# Nanobody mutants against a Nocardia DUF6301 family protein

Target, a DUF6301 family protein from Nocardia: MRADVDGAARIARIAAEFTWTWTKADVPRFAMLADMGFIHDDAIGGVLLRPDLAFDSLCFVSDDARLLDRCGGAGESIVDFEVVVASSASGEDNSPPLPATLHREFSTRLTTELGARSTPVPGERAEADYWRREKVVISLLYRETAVYLEITNPRYQRFNEETARAGGGAPIPPT

Starting nanobody, numbered sequentially along the chain: EVQLVESGGGVVQPGGSLRLSCVASRINYDPLFMAWYRQTPGNQRDWLATITYLGRISYADSVKGRFTVSRDNAKNTVYLQMNSLRPEDTALYYCRDLLFDYWGQGTLVTVSS

The two are predicted to dock like this:
Amino acid sequence: MRADVDGAARIARIAAEFTWTWTKADVPRFAMLADMGFIHDDAIGGVLLRPDLAFDSLCFVSDDARLLDRCGGAGESIVDFEVVVASSASGEDNSPPLPATLHREFSTRLTTELGARSTPVPGERAEADYWRREKVVISLLYRETAVYLEITNPRYQRFNEETARAGGGAPIPPT
Amino acid sequence: EVQLVESGGGVVQPGGSLRLSCVASRINYDPLFMAWYRQTPGNQRDWLATITYLGRISYADSVKGRFTVSRDNAKNTVYLQMNSLRPEDTALYYCRDLLFDYWGQGTLVTVSS
Repeated sequence: MRADVDGAARIARIAAEFTWTWTKADVPRFAMLADMGFIHDDAIGGVLLRPDLAFDSLCFVSDDARLLDRCGGAGESIVDFEVVVASSASGEDNSPPLPATLHREFSTRLTTELGARSTPVPGERAEADYWRREKVVISLLYRETAVYLEITNPRYQRFNEETARAGGGAPIPPT
Repeated sequence: EVQLVESGGGVVQPGGSLRLSCVASRINYDPLFMAWYRQTPGNQRDWLATITYLGRISYADSVKGRFTVSRDNAKNTVYLQMNSLRPEDTALYYCRDLLFDYWGQGTLVTVSS
């Protein structure tokens, strides 16, 4: 099992304080502040970062300029940063479920760092905690074998939540 | 020890299609971030596409619109659907687990008349 609760809280605090424009320029700027390196081997650069965590992890950066333009975000292109902050995966054996105590530890630590979790809204993901700000949505997503810290463009978050509500219970595409 | 196994390579005419598969070994292995690459002799491996566990997908410009990545959780398998194949798509195709840096052995795709 690999986890970095304090590293997740540090990245989350930096994200909460960052001046987001959600343009491509945010990627190197945020990466520098959060002490994340670009992964340059095998030409992956720009979409994958090495987060400064206590274990070898990844941060995936997603873009969708066309969706953001339709959501009132003309000129924006970045939709989220997805950071693996815990994983039970190993190279030798099963990926056992993460203990529920670890999920609570992440939740408690980010609550200390960011304040109280936001009130739930219709269409948000199950097994998640959210800290919603004007310029950024910070969330913890709890999966059976991993915990993700997501740093999300509020326009993209709202679009996903509205799409889930309009679909009458249809799941948002696999995430 | 985890192994990744690619399959589905073969010989196809220009304009044709192939679907590659990447399956993890029998050990209960939960791949979080998976990518496809290709390599021609004497060159470095080129990144083609990445799919995350949460369903985020990214493509290299050279294959966008022609290649589609997907995953089937029930089969623990990631797919690469290749359409409108061109002779320059001839290469050895690999899958990679980006988190653990595991590579498959590769599957050969040849596009020729």

All structures and shifts in binding described here were computed, and none was checked by experiment.

## I57T

Binder I57, in CDR2, had no persistent contact with the target. Replacing it with threonine left predicted binding essentially unchanged. T57 was equally uninvolved, which probably explains the indifference, and the starting design remained the incumbent.

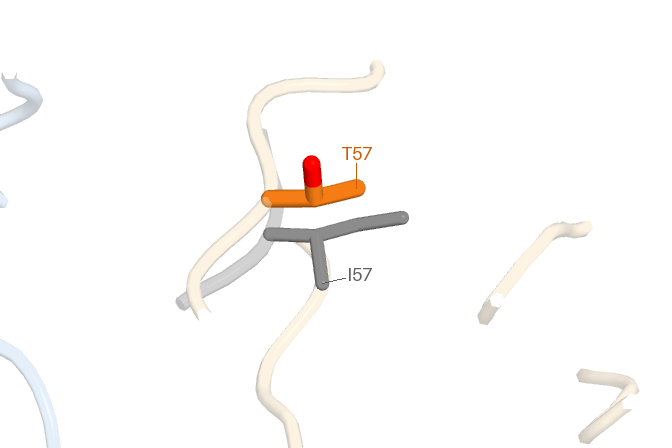
I57T, with no target residue near enough to draw; close-ups show old side chains gray, new ones orange and target residues blue. Throughout, dashed lines are the polar contacts of just the one model drawn; a bond that most other predictions lack is treated as absent in the text.

## R56K

In CDR2, R56 lay against target F60, S62 and Y156 and formed a salt bridge with D80, close to the like-charged R125. The lysine mutant was expected to be a stronger binder and became the incumbent. K56 kept those favorable contacts, added target P174 and no longer approached R125, suggesting that it supplied the useful charge with less repulsion.

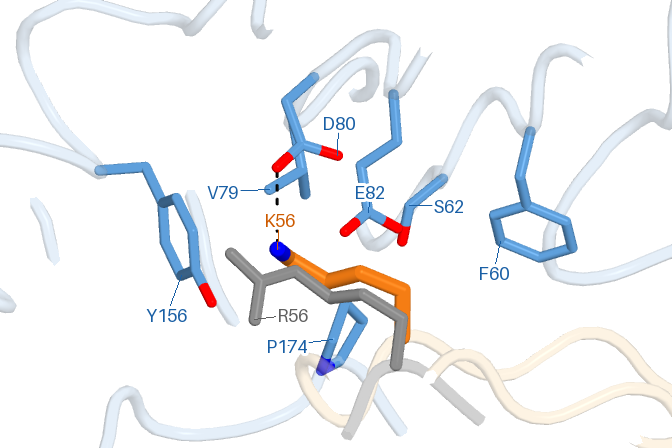
R56K with target F60, S62, D80, Y156 and P174.

## T52Y

T52 of CDR2 touched target F60 and hydrogen-bonded to E82. Tyrosine here was predicted to diminish binding sharply. No reliable complex emerged, perhaps because the ring could not fit a space suited to a small polar residue.

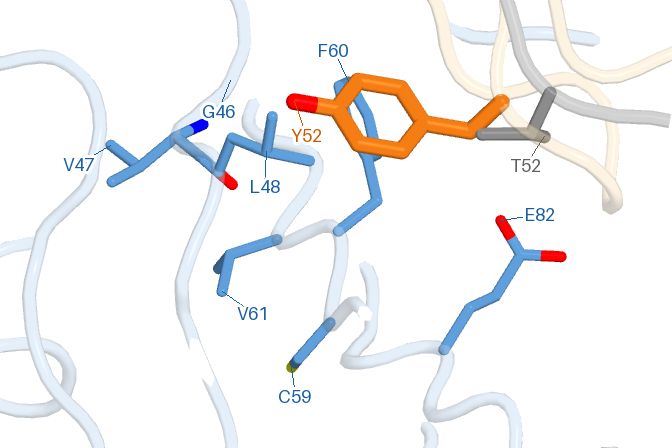
T52Y laid onto the incumbent's pose, with target F60 and E82.

## F33E

The CDR1 residue F33 rested on target L58, F60 and V84. With glutamate in its place, the nanobody was far less likely to bind, by the model, and could not be placed with confidence. A negative charge was probably ill suited to this hydrophobic patch, especially beside target E82.

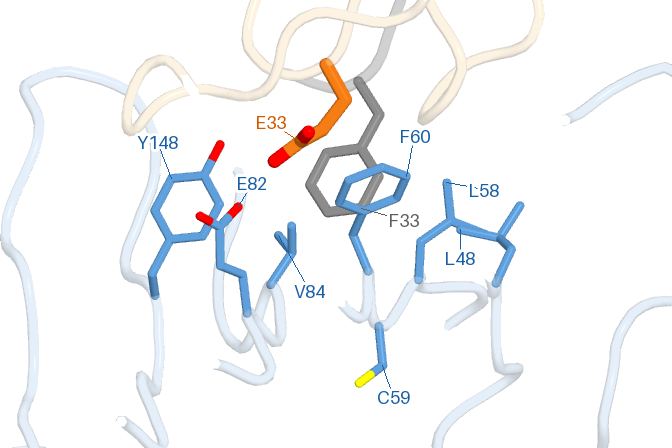
F33E with target L58, F60, E82 and V84.

## L98R

L98, in CDR3, only grazed target L48 and L58. Arginine was expected to help, and the edit was carried forward. R98 lay against target L48 and formed a salt bridge with D41, apparently combining a nonpolar stem with a charged tip that could reach the acidic loop.

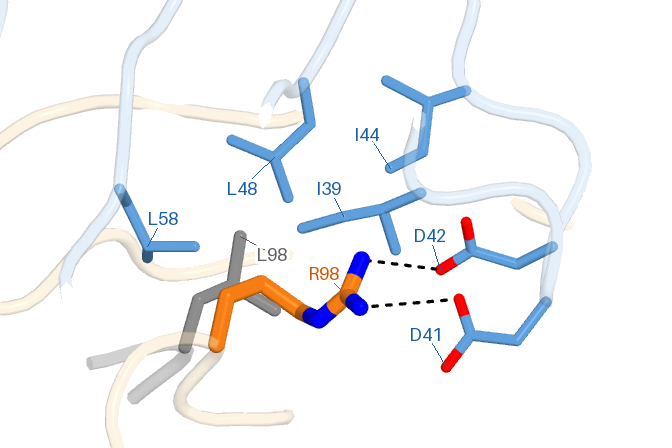
L98R with target D41, D42, L48 and L58.

## F33Y, S58G and Y102R

Binder F33 contacted target L48, L58, F60 and V84, while binder S58 in CDR2 touched F60. Y102 in CDR3 lay against target G91 and hydrogen-bonded to its backbone. Together, the three edits were predicted to boost binding, and this mutant became the incumbent.

Y33 retained target L58 and V84 and gained a hydrogen bond to E82. G58 only brushed F60, and R102 reproduced the G91 contacts. The new hydrogen bond was a plausible contributor, but no edit could be credited individually.

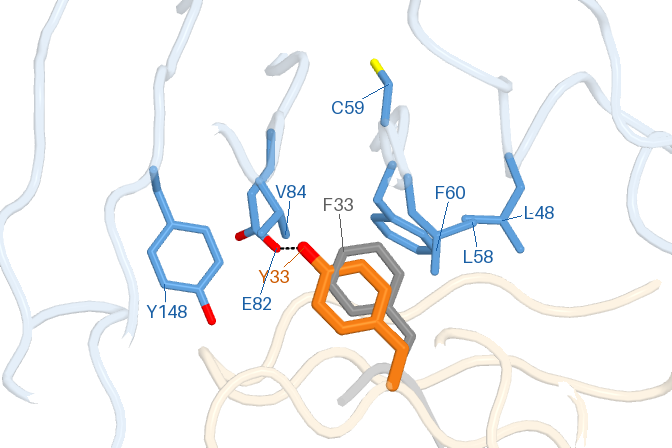
F33Y with target L58, F60, E82 and V84.

## N28S, L54D and K56R

N28 in CDR1 skimmed target S95, and L54 in CDR2 nestled among E82, L141, R143 and Y148. K56 touched target F60 and formed salt bridges with D80, E82 and E150. The triple mutant ranked far lower and yielded no dependable complex. Aspartate near target E82 may have been repelled, and arginine at 56 had already ranked below lysine, but the effects could not be separated.

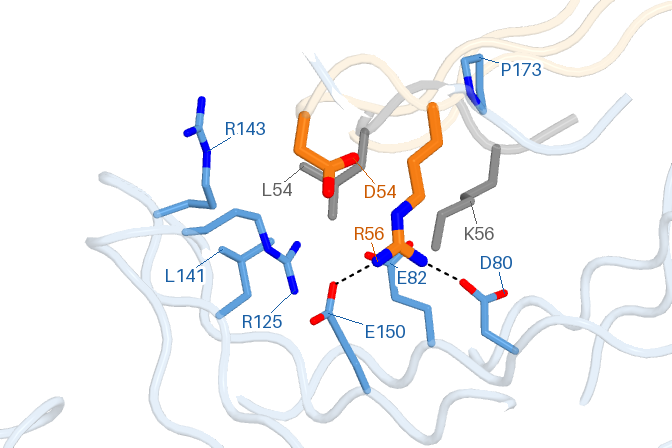
K56R and L54D with target D80, E82, R125, L141, R143 and E150.

## R98F

In the incumbent, R98 paired with target D41 and D42 and leaned on L48. Phenylalanine was expected to hurt. F98 contacted target I44, L48 and L58 but could form no salt bridges. Like leucine before it, a purely hydrophobic residue seemed to offer less here than arginine.

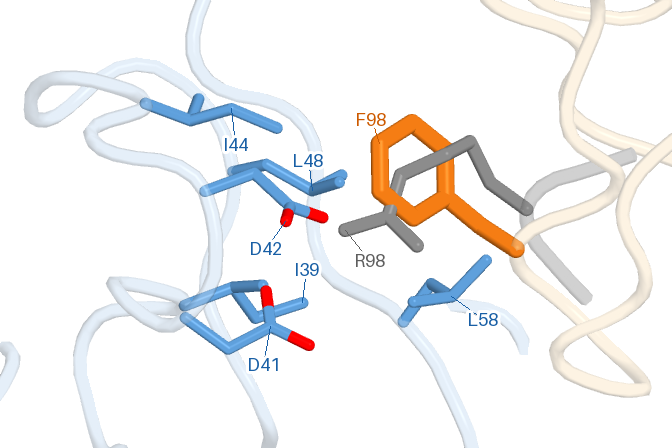
R98F with target D41, D42, I44, L48 and L58.

## F100R

F100 of CDR3 covered the target loop at A89, S90 and G91. The arginine mutant was expected to be a weaker binder. R100 made only glancing contact with target A89, E92 and S95, so a flat ring probably matched these small residues better than a flexible, charged chain.

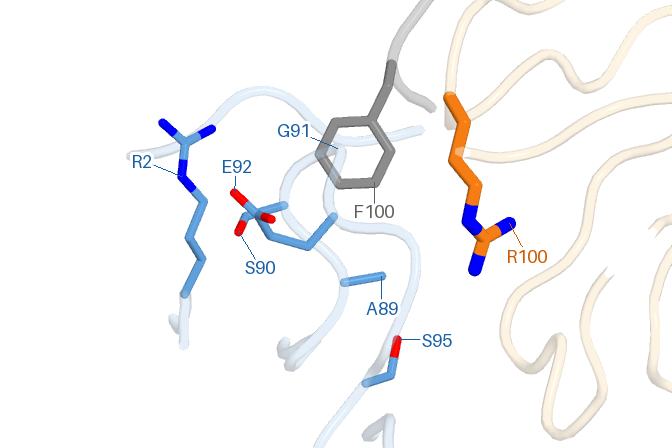
F100R with target A89, S90, G91, E92 and S95.

## P31L

P31, in CDR1, sat against target V84, S87, A146 and Y148. Leucine was predicted to diminish binding greatly. Although also nonpolar, L31 held no lasting contact. Proline's compact ring may have both fitted the site and fixed the shape of the loop.

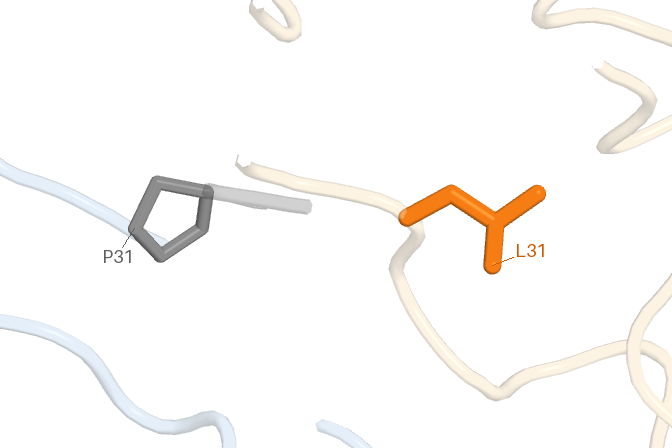
P31L with the old binder laid onto the new pose and no target residue near enough to draw.

## G58K

Binder G58 had only slight contact with target F60. Lysine at this position made binding less likely, by the model. K58 reached target V47 and formed a salt bridge with D63, so its contacts did not explain the decline.

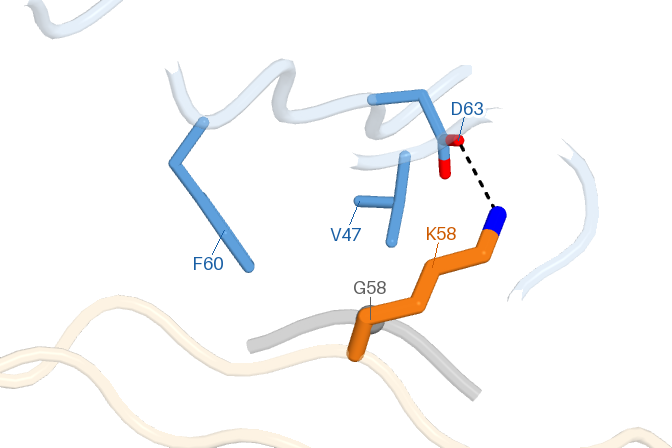
G58K with target V47, F60 and D63.

## L54V

L54 occupied the site lined by target E82, L141, R143 and Y148. Shortening it to valine was expected to hurt badly. V54 merely grazed E82, suggesting that hydrophobicity was insufficient without leucine's reach and shape.

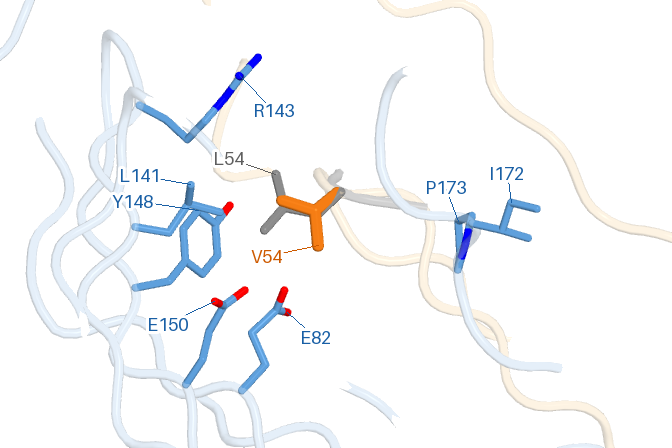
L54V with target E82, L141, R143 and Y148.

## Y53D

Y53 in CDR2 touched target T175. The aspartate mutant ranked much lower. D53 only skimmed target Y148, and the neighboring salt bridge between binder D30 and target R143 disappeared. Losing the ring or adding a negative charge may have unsettled this region.

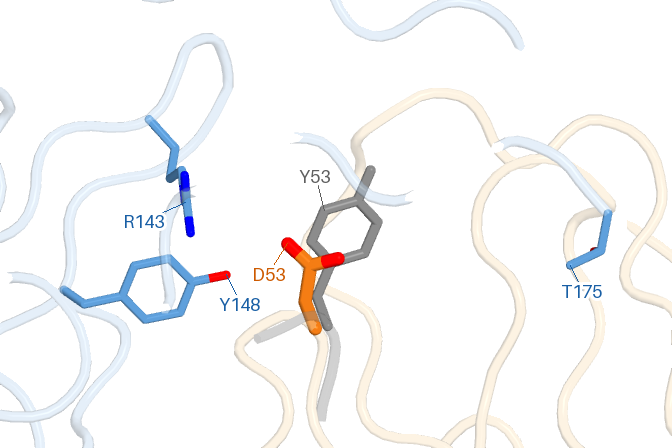
Y53D with target R143, Y148 and T175.

## R102Q

R102 lay along target G91 and hydrogen-bonded to its backbone. With glutamine, the nanobody was expected to be a much weaker binder. Q102 made no sustained contact. Since both tyrosine and arginine had engaged G91, reach may have mattered more than charge.

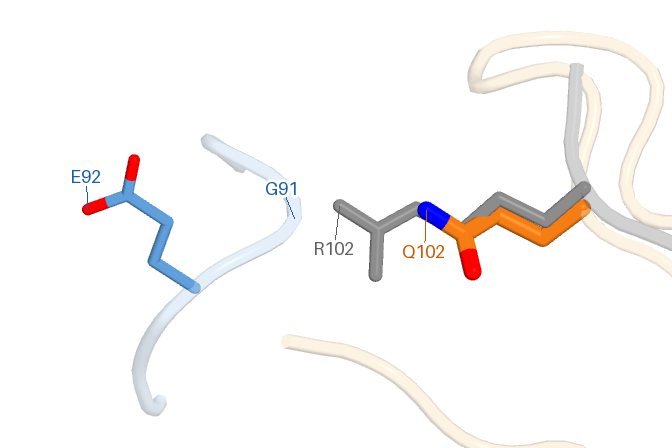
R102Q with target G91 and E92.

## L99P

L99, in CDR3, contacted target L58. Proline was predicted to diminish binding severely. P99 still touched L58, so that contact offered no explanation, although proline's restricted backbone could have distorted CDR3.

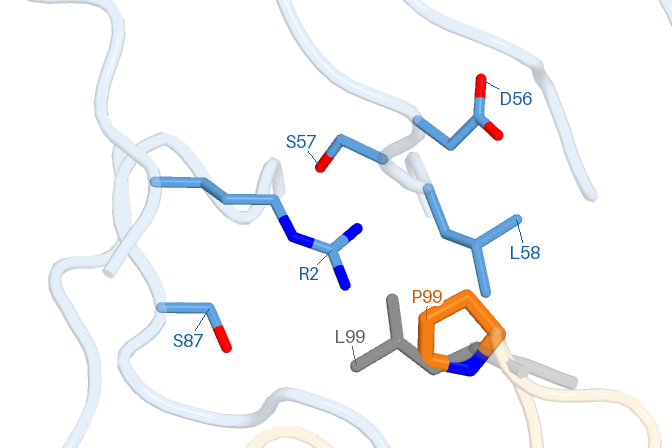
L99P with target S57 and L58.

## T50W, L54H and R102Q

T50 in CDR2 rested on target F60, L54 lay among E82, L141, R143 and Y148, and R102 held G91. This combination was far less likely to bind, by the model, and gave no trustworthy arrangement. R102Q alone had caused a large predicted loss, so any further cost from bulky W50 or polar H54 remained unresolved.

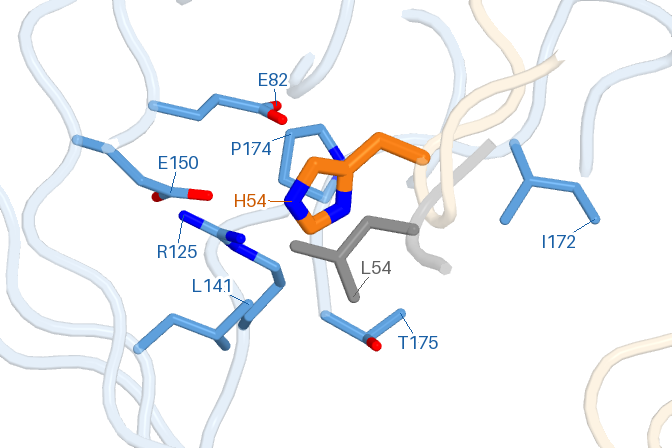
L54H with target E82, L141 and E150.

## G58L

Binder G58 lay at the fringe of target F60. Leucine here was expected to hurt considerably. L58 of the binder reached target G45, G46 and F60, while binder R26 lost its salt bridge with target D93 and L54 lost contact with R143. Taken with G58K, this suggested that large side chains here disturbed the fit despite adding local contacts.

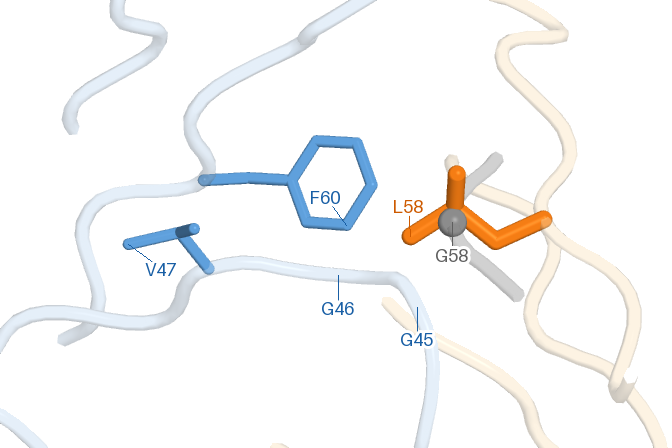
G58L with target G45, G46, V47 and F60.

## R96S

R96, at the base of CDR3, formed a salt bridge with target D41. Serine was predicted to boost binding, and the mutant became the incumbent. S96 had no stable target contact, but binder Y33 regained target F60 and framework residue W47 gained G46. Removing the long side chain may have let the binder settle more closely, although the contacts did not establish a cause.

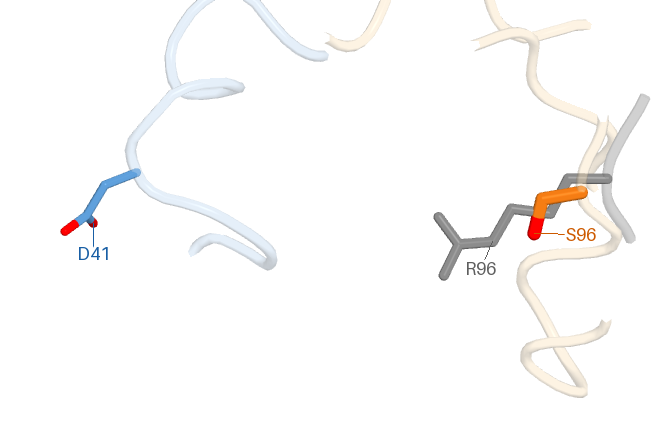
R96S with target D41.

## Final design and target preferences

The best design carried F33Y, R56K, S58G, R96S, L98R and Y102R. It ranked far above the start, and its interface was predicted with confidence.

Final sequence: EVQLVESGGGVVQPGGSLRLSCVASRINYDPLYMAWYRQTPGNQRDWLATITYLGKIGYADSVKGRFTVSRDNAKNTVYLQMNSLRPEDTALYYCSDRLFDRWGQGTLVTVSS

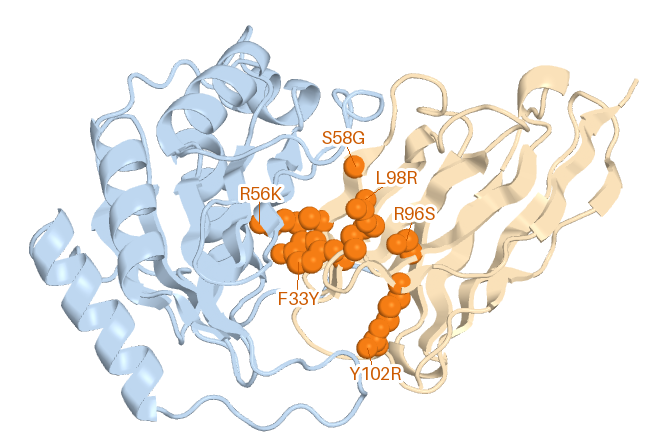
The final complex, with the target pale blue, the binder pale orange and side chains that differ from the start as orange spheres.

The predictions favored nonpolar coverage of the target's strands. This came from an aromatic residue at binder position 33 over target L58, F60 and V84, proline at 31 against V84, A146 and Y148, and leucines at 54 and 99 beside Y148 and L58, respectively. Small threonines at binder positions 50 and 52 flanked target F60.

Around this core, the model preferred lysine at binder position 56 for target D80, E82 and E150. The target's A89–G91 loop suited phenylalanine at 100 and a long hydrogen-bond donor at 102. Arginine at 98 outranked hydrophobic alternatives, although in the final model it touched target L48 and neared the like-charged R50 without its earlier salt bridges.

The predictions argued against acidic residues at binder positions 33 and 53, bulk at 52 and 58, shorter side chains at 54 and 102, and removing proline at 31 or introducing it at 99. Salt bridges alone were an unreliable guide: G58K gained one and ranked lower, whereas R96S gave one up and ranked higher.